Engineer: What surface of the target does this nanobody cover?

Analyst: A loop and neighbouring helices of MKRN2 opposite strand protein-like, from Percomorphaceae, where hydrophobic side chains mix with polar and charged ones. All structures and binding changes here are computed, with no measurement to confirm them.

Engineer: The target sequence, possibly a single domain, is: METGDLVRFRHCGRTVYTLGSPAGLWCPACGLAVRLGLMEAPVRIRIPLRDGHRTACCFLITSRFGAAGFSEENESELHVGISNSKGVVFNYTESGIRCQQQGWEQSIVIPLVAPSNDSLSFRMLWDEQLETYSRLNTWTAARFQEQREFGSCCYGFALSFINHVMKEEGKQPISRERFTSQYILPRTEATSRYLSVYQHVCQHGHYMTGDGDGP

The starting binder, numbered sequentially rather than by an antibody scheme, is: QVQLQESGGGLVQAGGSLRLSCTTSGFTSSIYGMSWFRQAPGEEREFVGAINLKSGYTDYADSVKGRFTISRDNAKNTFYLQMNSLKTEDTAVYYCAAERLSDSDDYIFDVYRYWGQGTQVTVSS

A model of the two together, with the target as the first chain:
């Protein structure tokens, strides 16, 4: 499934999602043309996936089925990794740790470092720690095979690395449950919602929500 | 209790050199980095260079690379910024900053900085 940009506008007290040009929009509730310059301009809504190789120090989530894979409920189909300061993605696989410069172009990007406080000294720490951590004998292909039945060995590597850096720097570690609920689920749910709306618009021409539902 | 004090600023002619000092106290093992910043009147604070305290690696802003060097003297708890080939554009108040991870959490790795009070560097033509 290919994704394009949704266009969102408001008309007749409803929020409408559609595909195509903002020029010549038509309200499906009232049947009237939507003119630019009324109360609000139409807004392009992009799929919340970005190129992970253009990120630094991020937690990344990708799917082997491309963007469509994020509409599924099974998180075991998702794969995770950690970008270094140069967009190289470190990830734990059945072949051991891989350091990839491609293959993560359509990813959920979870920034781990505040953009306003991005620090060259922290990036230097991150890169050195990630390189050293990835070479530990904990992350061999053989040990991956022992844990592959859970489908989350890559998540284990990424989270344990994050917690290693936190402990080295005097912070309390974050649990898998808290990291998942606080950082992962809001983003995977948003991506899934976008794809659901997109599919509906592809099938029906528009998706509409709003205050027309009254009690 | 983390404290930083810059010194060594002053007036210097273009092409000259100056060495700034940053005397530190109260560092804990959670301090991973030291950075130098500068701020000219009416401008935002600009990154100059950094040293990672665990690896010793340094890096610099493009505008000063090759002219400025950061070093440390652990016996004196002092960091230095050696500034060579100074230009009038280098005129600013220079600050050193110690860096650790913040306890507050919109991000897992948010940086907290302890700042010195600054020292004036003026480069005349």
């Amino acid at each position: 499934m290919e994704t394009g940009d949704l266009v969102r506008f408001r008309h007749c007290g409803r929020t409408v999602y559609t595909l195509g040009s903002p020029a010549g929009l038509w309200c499906p509730a009232c049947g009237l043309a939507v003119r630019l310059g009324l109360m609000e301009a139409p807004v392009r809504i992009r799929i919340p996936l970005r190129d992970g190789h253009r990120t630094a120090c991020c937690f990344l989530i990708t799917s082997r089925f491309g963007a469509a894979g994020f509409s599924e409920e099974n998180e075991s189909e998702l794969h995770v990794g950690i970008s270094n300061s140069k967009g190289v993605v470190f990830n734990y696989t059945e072949s051991g740790i891989r350091c990839q410069q491609q293959g993560w172009e359509q990813s959920i990007v979870i920034p781990l470092v505040a953009p306003s406080n991005d620090s060259l000294s922290f990036r230097m720490l991150w890169d050195e720690q990630l390189e050293t951590y990835s070479r530990l004998n904990t992350w061999t292909a053989a040990r991956f095979q022992e844990q592959r039945e859970f489908g989350s060995c890559c998540y284990g590597f990424a989270l344990s690395f994050i917690n290693h850096v936190m402990k080295e720097e005097g912070k309390q570690p974050i649990s898998r449950e808290r990291f998942t609920s606080q950082y992962i689920l809001p983003r995977t749910e948003a991506t899934s919602r976008y794809l659901s709306v997109y599919q509906h618009v592809c099938q029906h021409g528009h998706y509409m929500t709003g205050d027309g539902d009254g009690p | 209790q983390v404290q930083l004090q810059e010194s060594g600023g002053g007036l210097v002619q273009a092409g000259g050199s100056l060495r700034l000092s940053c005397t530190t106290s109260g560092f804990t093992s959670s301090i991973y980095g030291m950075s130098w910043f500068r701020q000219a009147p009416g401008e935002e604070r600009e990154f100059v260079g950094a040293i990672n305290l665990k690896s010793g690696y340094t890096d610099y802003a493009d505008s000063v690379k090759g002219r400025f060097t950061i070093s440390r003297d652990n016996a004196k708890n002092t960091f230095y910024l050696q500034m060579n080939s100074l230009k009038t554009e280098d005129t600013a108040v220079y600050y050193c900053a110690a860096e650790r991870l913040s306890d507050s959490d919109d991000y897992i790795f948010d940086v907290y900085r302890y700042w010195g009070q600054g020292t004036q560097v003026t480069v005349s033509s």

With Y32N+D105W, is binding tightened or loosened?

Analyst: Loosened, by the predictions, so the starting design remains the current lead. The binder's Tyr32, in CDR1, rests against target Ser121, Phe122, Leu125 and Glu169, while its CDR3 Asp105 only grazes target Tyr183. The mutant cannot be placed reliably. Losing the tyrosine ring or adding bulky tryptophan could be responsible.

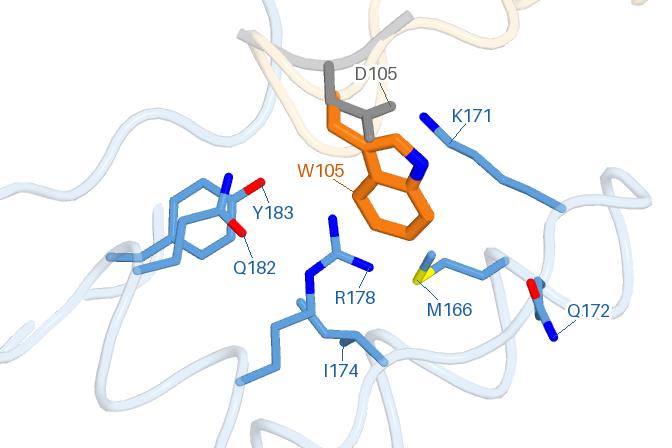
D105W, with the old side chain gray, the new one orange, and target residues including Lys171, Gln182 and Tyr183 blue. Throughout, dashed lines are the polar contacts of just the one model drawn; the description keeps to bonds found in a majority of the models.

Engineer: Is the Y107F+D110Q mutant a poorer binder than the current lead?

Analyst: No, it is predicted to be better, and becomes the lead. In CDR3, Phe107 keeps tyrosine's contacts with target Val113, Ala114 and Pro115, but not Pro111 or Leu112. Binder position 110 trades a hydrogen bond to target Asn117 for packing against Ala114, and binder Ile108 loses its backbone bond to target Leu112. These contacts don't readily explain the gain.

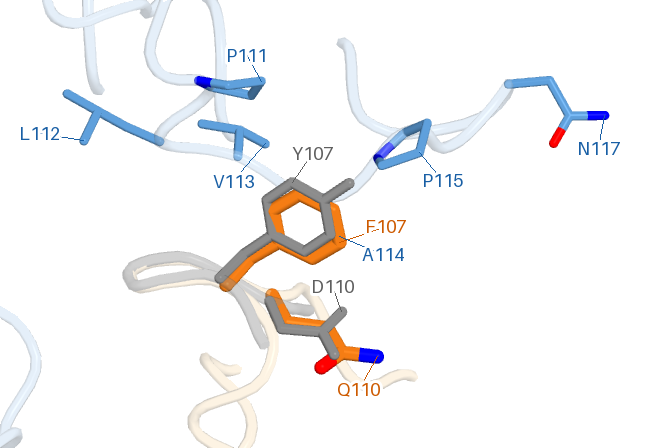
Y107F+D110Q beside target Pro111 through Pro115 and Asn117.

Engineer: Is binding lower or higher after F107E+R113Y?

Analyst: Much lower, as modelled, with no dependable placement. Binder Phe107 lies along a nonpolar stretch of the target loop, probably a poor home for charged glutamate. Binder Arg113, also in CDR3, hydrogen-bonds to the backbone of target Asp118, so its replacement may contribute.

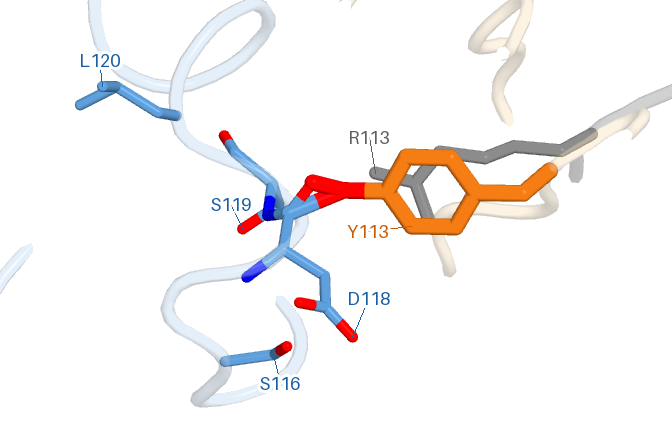
R113Y near target Ser116, Asp118, Ser119 and Leu120.

Engineer: Does S104G+R113K help or hurt?

Analyst: Neither, in the predictions, so the lead stays. Binder position 104 brushes target Lys171 as serine or glycine. The binder's Lys113, long and positive like arginine, preserves the packing and hydrogen bond with target Asp118. Its Ile108 regains the backbone bond to target Leu112 without evident benefit.

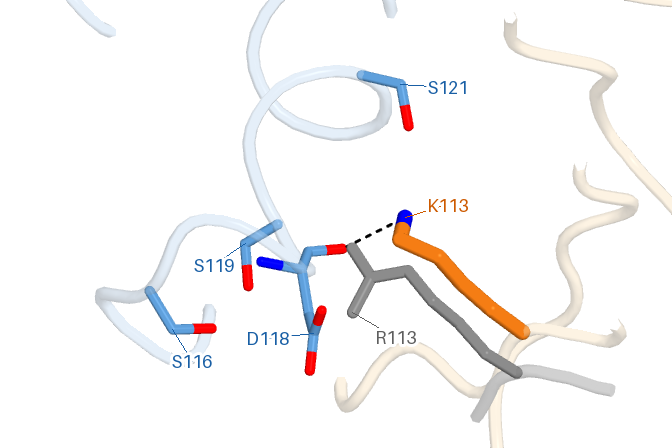
R113K near target Asp118, Ser119 and Ser121.

Engineer: With S35R+R113K, does binding tighten or loosen?

Analyst: It is predicted to loosen sharply, and the complex becomes uncertain. The binder's Ser35, in CDR1, just reaches target Ser121. Since R113K is tolerated in the previous mutant, suspicion falls on the new arginine, which may lack room.

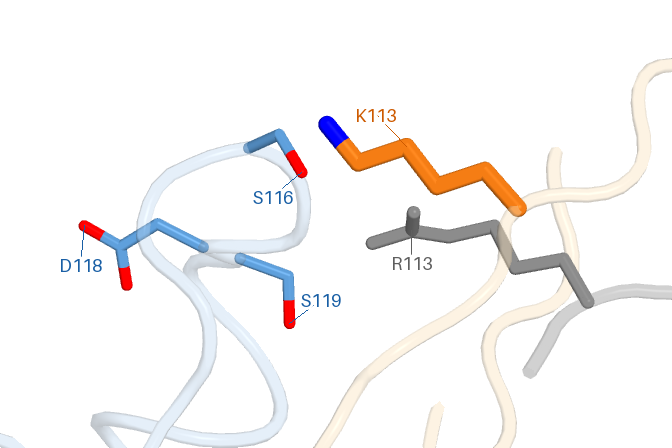
R113K beside target Ser116, Asp118 and Ser119.

Engineer: Does D106N+I108L make a poorer binder?

Analyst: No, a better one by prediction, and both mutations carry forward. Binder Asn106 skims target Tyr183, where aspartate has no steady contact. Binder Leu108 keeps isoleucine's packing against target Phe179 and Tyr183, drops Met166, and makes backbone hydrogen bonds with Leu112 and Lys171. The binder's Asp103 also gains a salt bridge to target Lys171. Different branching or one less negative charge may seat CDR3 better.

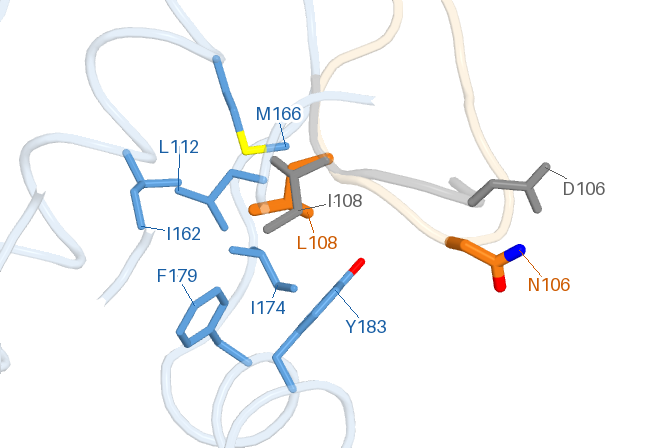
D106N+I108L with target Leu112, Met166, Phe179 and Tyr183.

Engineer: After A50N+F107I, is binding lower or higher?

Analyst: Predicted binding is far lower. In CDR2, Asn50 meets target Ser121 just as alanine does. Binder Ile107, however, reaches only target Leu112 and Val113, whereas phenylalanine spans Pro111 through Pro115. Backbone bonds from binder Leu108 to target Leu112 and from binder Phe109 to target Ala114 vanish, as does the Lys171 salt bridge. A flat ring may keep these loops aligned, though neither mutation is isolated.

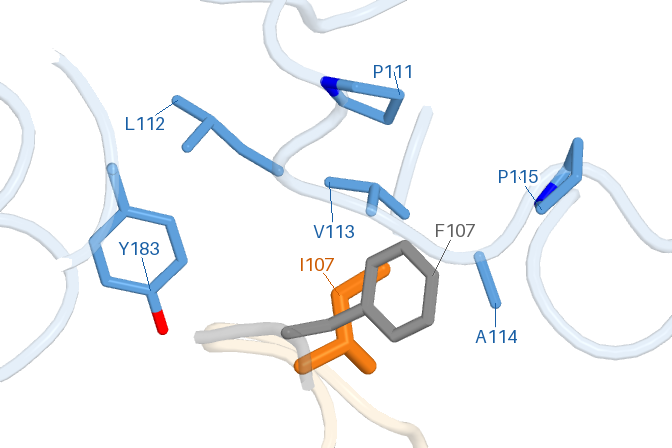
F107I against target Pro111 through Pro115, with Tyr183.

Engineer: Does A50S+E99L help or hurt?

Analyst: It hurts predicted binding badly, leaving no trustworthy arrangement. In the current lead, binder Ala50 sits against target Ser121, and CDR3's Glu99 hydrogen-bonds to that same serine. Leucine's side chain cannot make this bond, a plausible cause, though the added hydroxyl at position 50 could also matter.

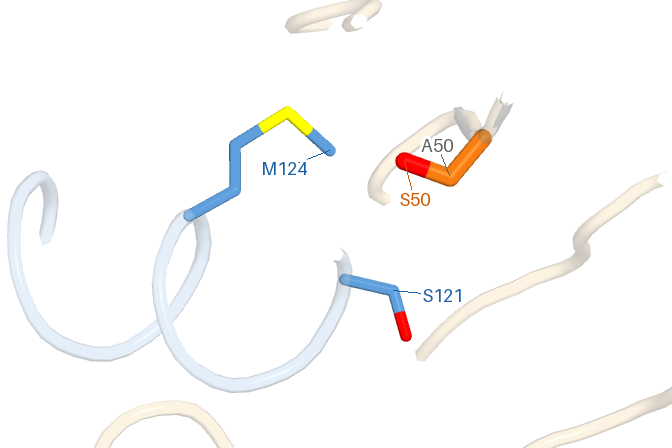
A50S, laid onto the earlier design's pose, near target Ser121 and Met124.

Engineer: Is binding tightened or loosened with Y57F+F109A?

Analyst: Greatly loosened, by the look of the predictions. Binder Phe109 nestles among target Leu112, Val113, Phe122, Trp126, Ile162, Val165 and Met166. Alanine would presumably leave that hydrophobic pocket empty, although the mutant's placement is unreliable. CDR2's Tyr57, which leans on target Glu128, loses its hydroxyl too.

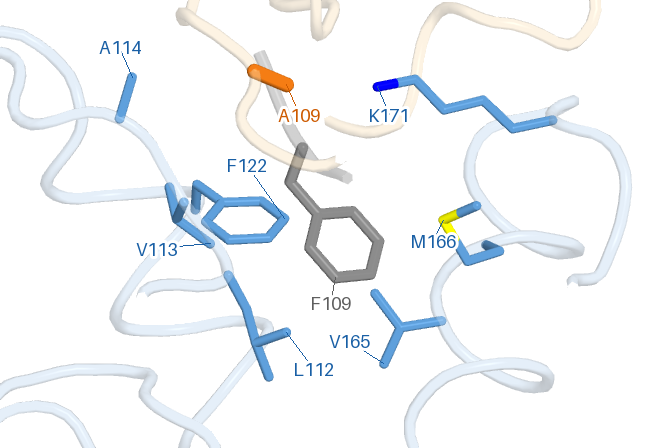
F109A among target Leu112, Phe122, Val165 and Met166.

Engineer: Is Y57F+L108F a poorer binder than the current lead?

Analyst: Yes, far poorer, as computed. Binder position 57 leaves target Glu128 and scarcely meets Met124. Binder position 108 shifts from target Phe179 and Tyr183 to Pro111 and Leu112, losing its backbone bonds, while binder Phe107 takes over those aromatic partners. The larger side chain seems to rearrange CDR3, but Y57F could share the blame.

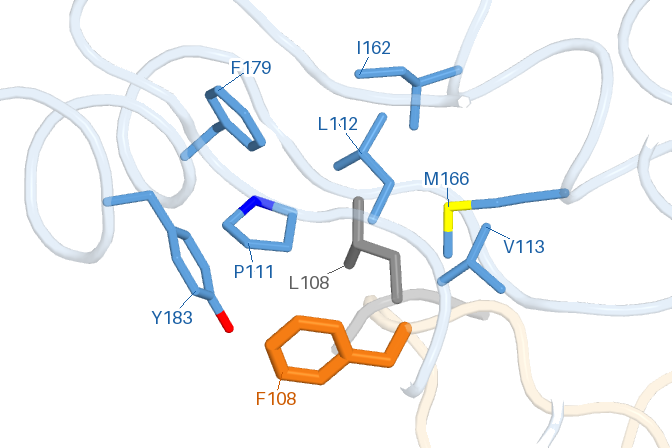
L108F with target Pro111, Leu112, Phe179 and Tyr183.

Engineer: Is binding lower or higher after F107Y+Q110L?

Analyst: Essentially the same in the predictions, so neither mutation is kept. Binder Tyr107 covers the same target stretch as phenylalanine, suggesting the ring matters more than the hydroxyl. Binder position 110 moves from target Ala114 to Asn117. Elsewhere, a hydrogen bond to target Ser119 appears and the salt bridge to target Lys171 goes.

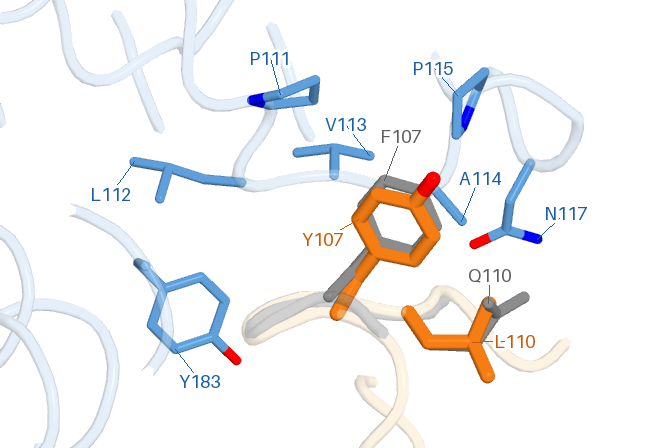
F107Y+Q110L along target Pro111 through Pro115 and Asn117.

Engineer: Does F107Y+R113G help or hurt?

Analyst: Neither, as modelled, and the lead holds. The ring contacts are again preserved. Glycine gives up binder Arg113's packing and hydrogen bond with target Asp118, so that interaction looks dispensable.

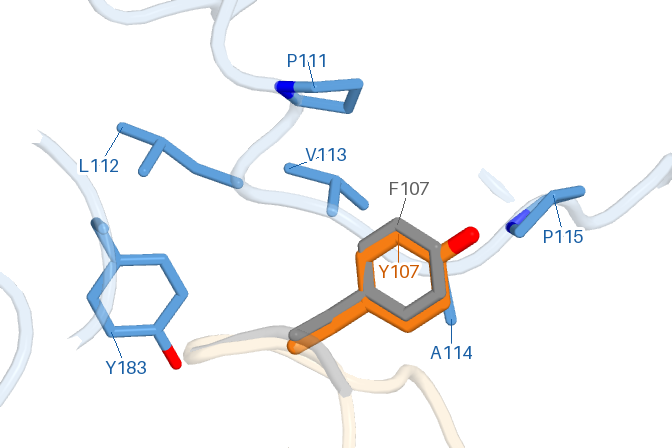
F107Y beside target Pro111 through Pro115 and Tyr183.

Engineer: With S35A+N106F, is binding tighter or looser?

Analyst: Much looser is the prediction, with no credible placement. Binder Ser35 and Asn106 make only glancing contact with target Ser121 and Tyr183, respectively, so the contacts don't account for so large a loss.

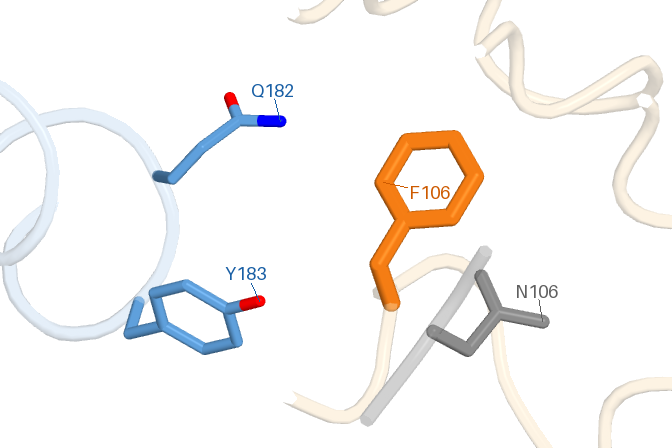
N106F near target Gln182 and Tyr183.

Engineer: Is the N52L+D105P mutant a poorer binder?

Analyst: No, it is predicted to be far better, and becomes the lead. In CDR2, Asn52 hardly reaches the target helix, whereas Leu52 settles against target Met124 and Leu125, a good hydrophobic match. Binder Pro105 grazes target Gln182, replacing an aspartate with no steady partner, and may stiffen CDR3. Binder Tyr32 gains a hydrogen bond to target Ser121, while binder Lys54 loses its salt bridge to target Glu169. Either mutation, or both, could drive the gain.

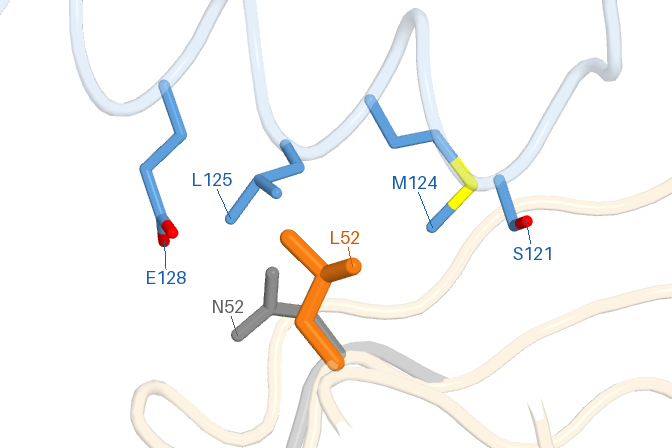
N52L facing target Ser121, Met124, Leu125 and Glu128.

Engineer: After Y32F+Y57S, is binding lower or higher?

Analyst: Neither; computed binding is about equal, and the lead stays. Binder Phe32 loses the hydrogen bond but still lies against target Ser121, Phe122 and Leu125. Binder position 57 exchanges packing against target Met124 for a hydrogen bond to Glu128. Both changes may be harmless, or they may cancel.

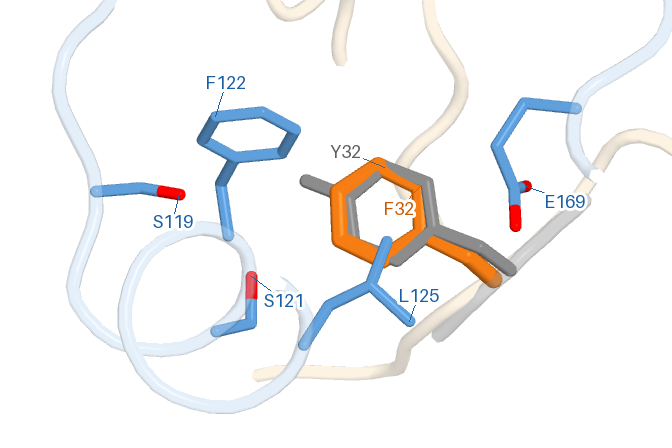
Y32F beside target Ser121, Phe122 and Leu125.

Engineer: Does Y32R+Q110G help or hurt?

Analyst: It is predicted to hurt severely. Binder Arg32 forms a salt bridge with target Glu169 and still meets Phe122, but abandons Ser121 and Leu125. Binder Gly110 retains little contact with target Ala114, and binder Ser102 and Asp103 lose their bonds to target Lys171. The new charge pair apparently cannot offset lost ring packing, a floppier CDR3, or both.

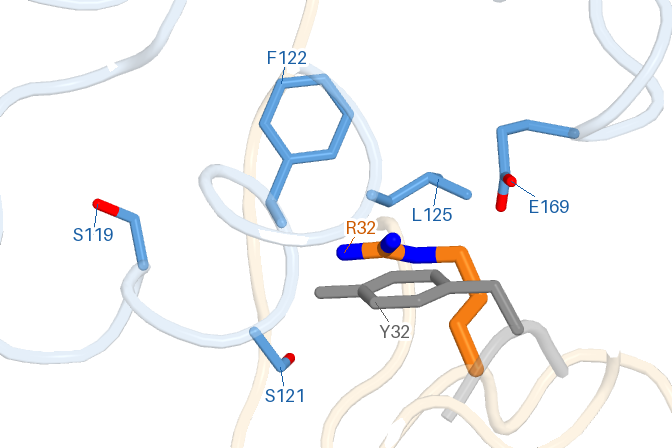
Y32R with target Ser121, Phe122, Leu125 and Glu169.

Engineer: On the current lead, does F107Y+Q110L tighten or loosen binding?

Analyst: Seemingly neither, by prediction, so it is set aside again. Binder Tyr107 preserves the contacts from target Pro111 through Pro115, while binder Leu110 only brushes target Ala114, where glutamine packs more closely.

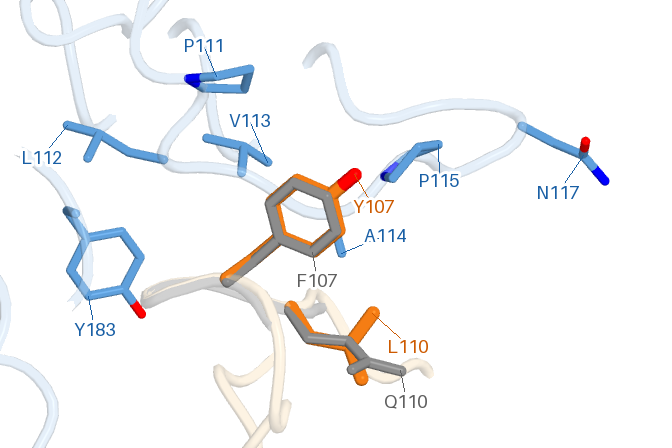
F107Y+Q110L near target Pro111 through Pro115, Asn117 and Tyr183.

Engineer: Which design comes out best overall?

Analyst: The one carrying N52L+D105P+D106N+Y107F+I108L+D110Q, predicted to bind far better than the start, with a confidently modelled interface. Its sequence is: QVQLQESGGGLVQAGGSLRLSCTTSGFTSSIYGMSWFRQAPGEEREFVGAILLKSGYTDYADSVKGRFTISRDNAKNTFYLQMNSLKTEDTAVYYCAAERLSDSPNFLFQVYRYWGQGTQVTVSS

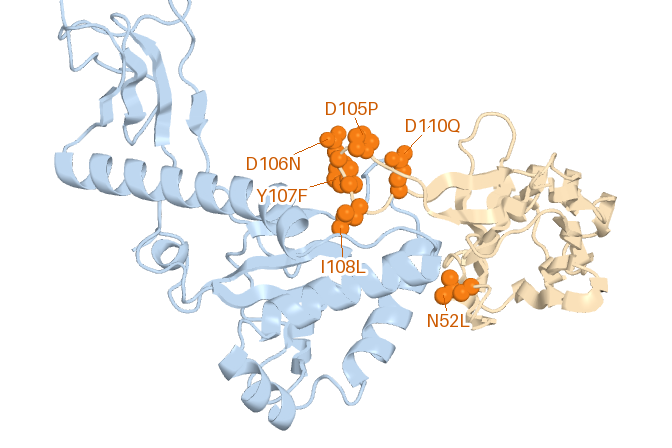
The final complex, with the target pale blue, the binder pale orange and side chains that differ from the start as orange spheres.

Engineer: What does this target want from a binder?

Analyst: The predictions favor a hydrophobic CDR3 segment whose backbone pairs with target Leu112 and Ala114. That means phenylalanine or tyrosine at binder position 107 along the target loop, leucine at 108 against target Phe179 and Tyr183, and binder Phe109 filling the pocket. Along the target helix from Ser121 to Leu125, they favor a binder with an aromatic ring at 32, leucine at 52, small alanine at 50 and hydrogen-bonding glutamate at 99. Binder Pro105 and Asn106 accompany gains despite little contact, while positions 104, 110 and 113 accept some variation.

Because the mutations come in pairs, individual preferences are inferences. With that caution, the predictions argue against removing the binder's rings at 32, 107 or 109, replacing its Glu99 with a hydrophobic residue, or adding bulk at 35, 50, 106 or 108.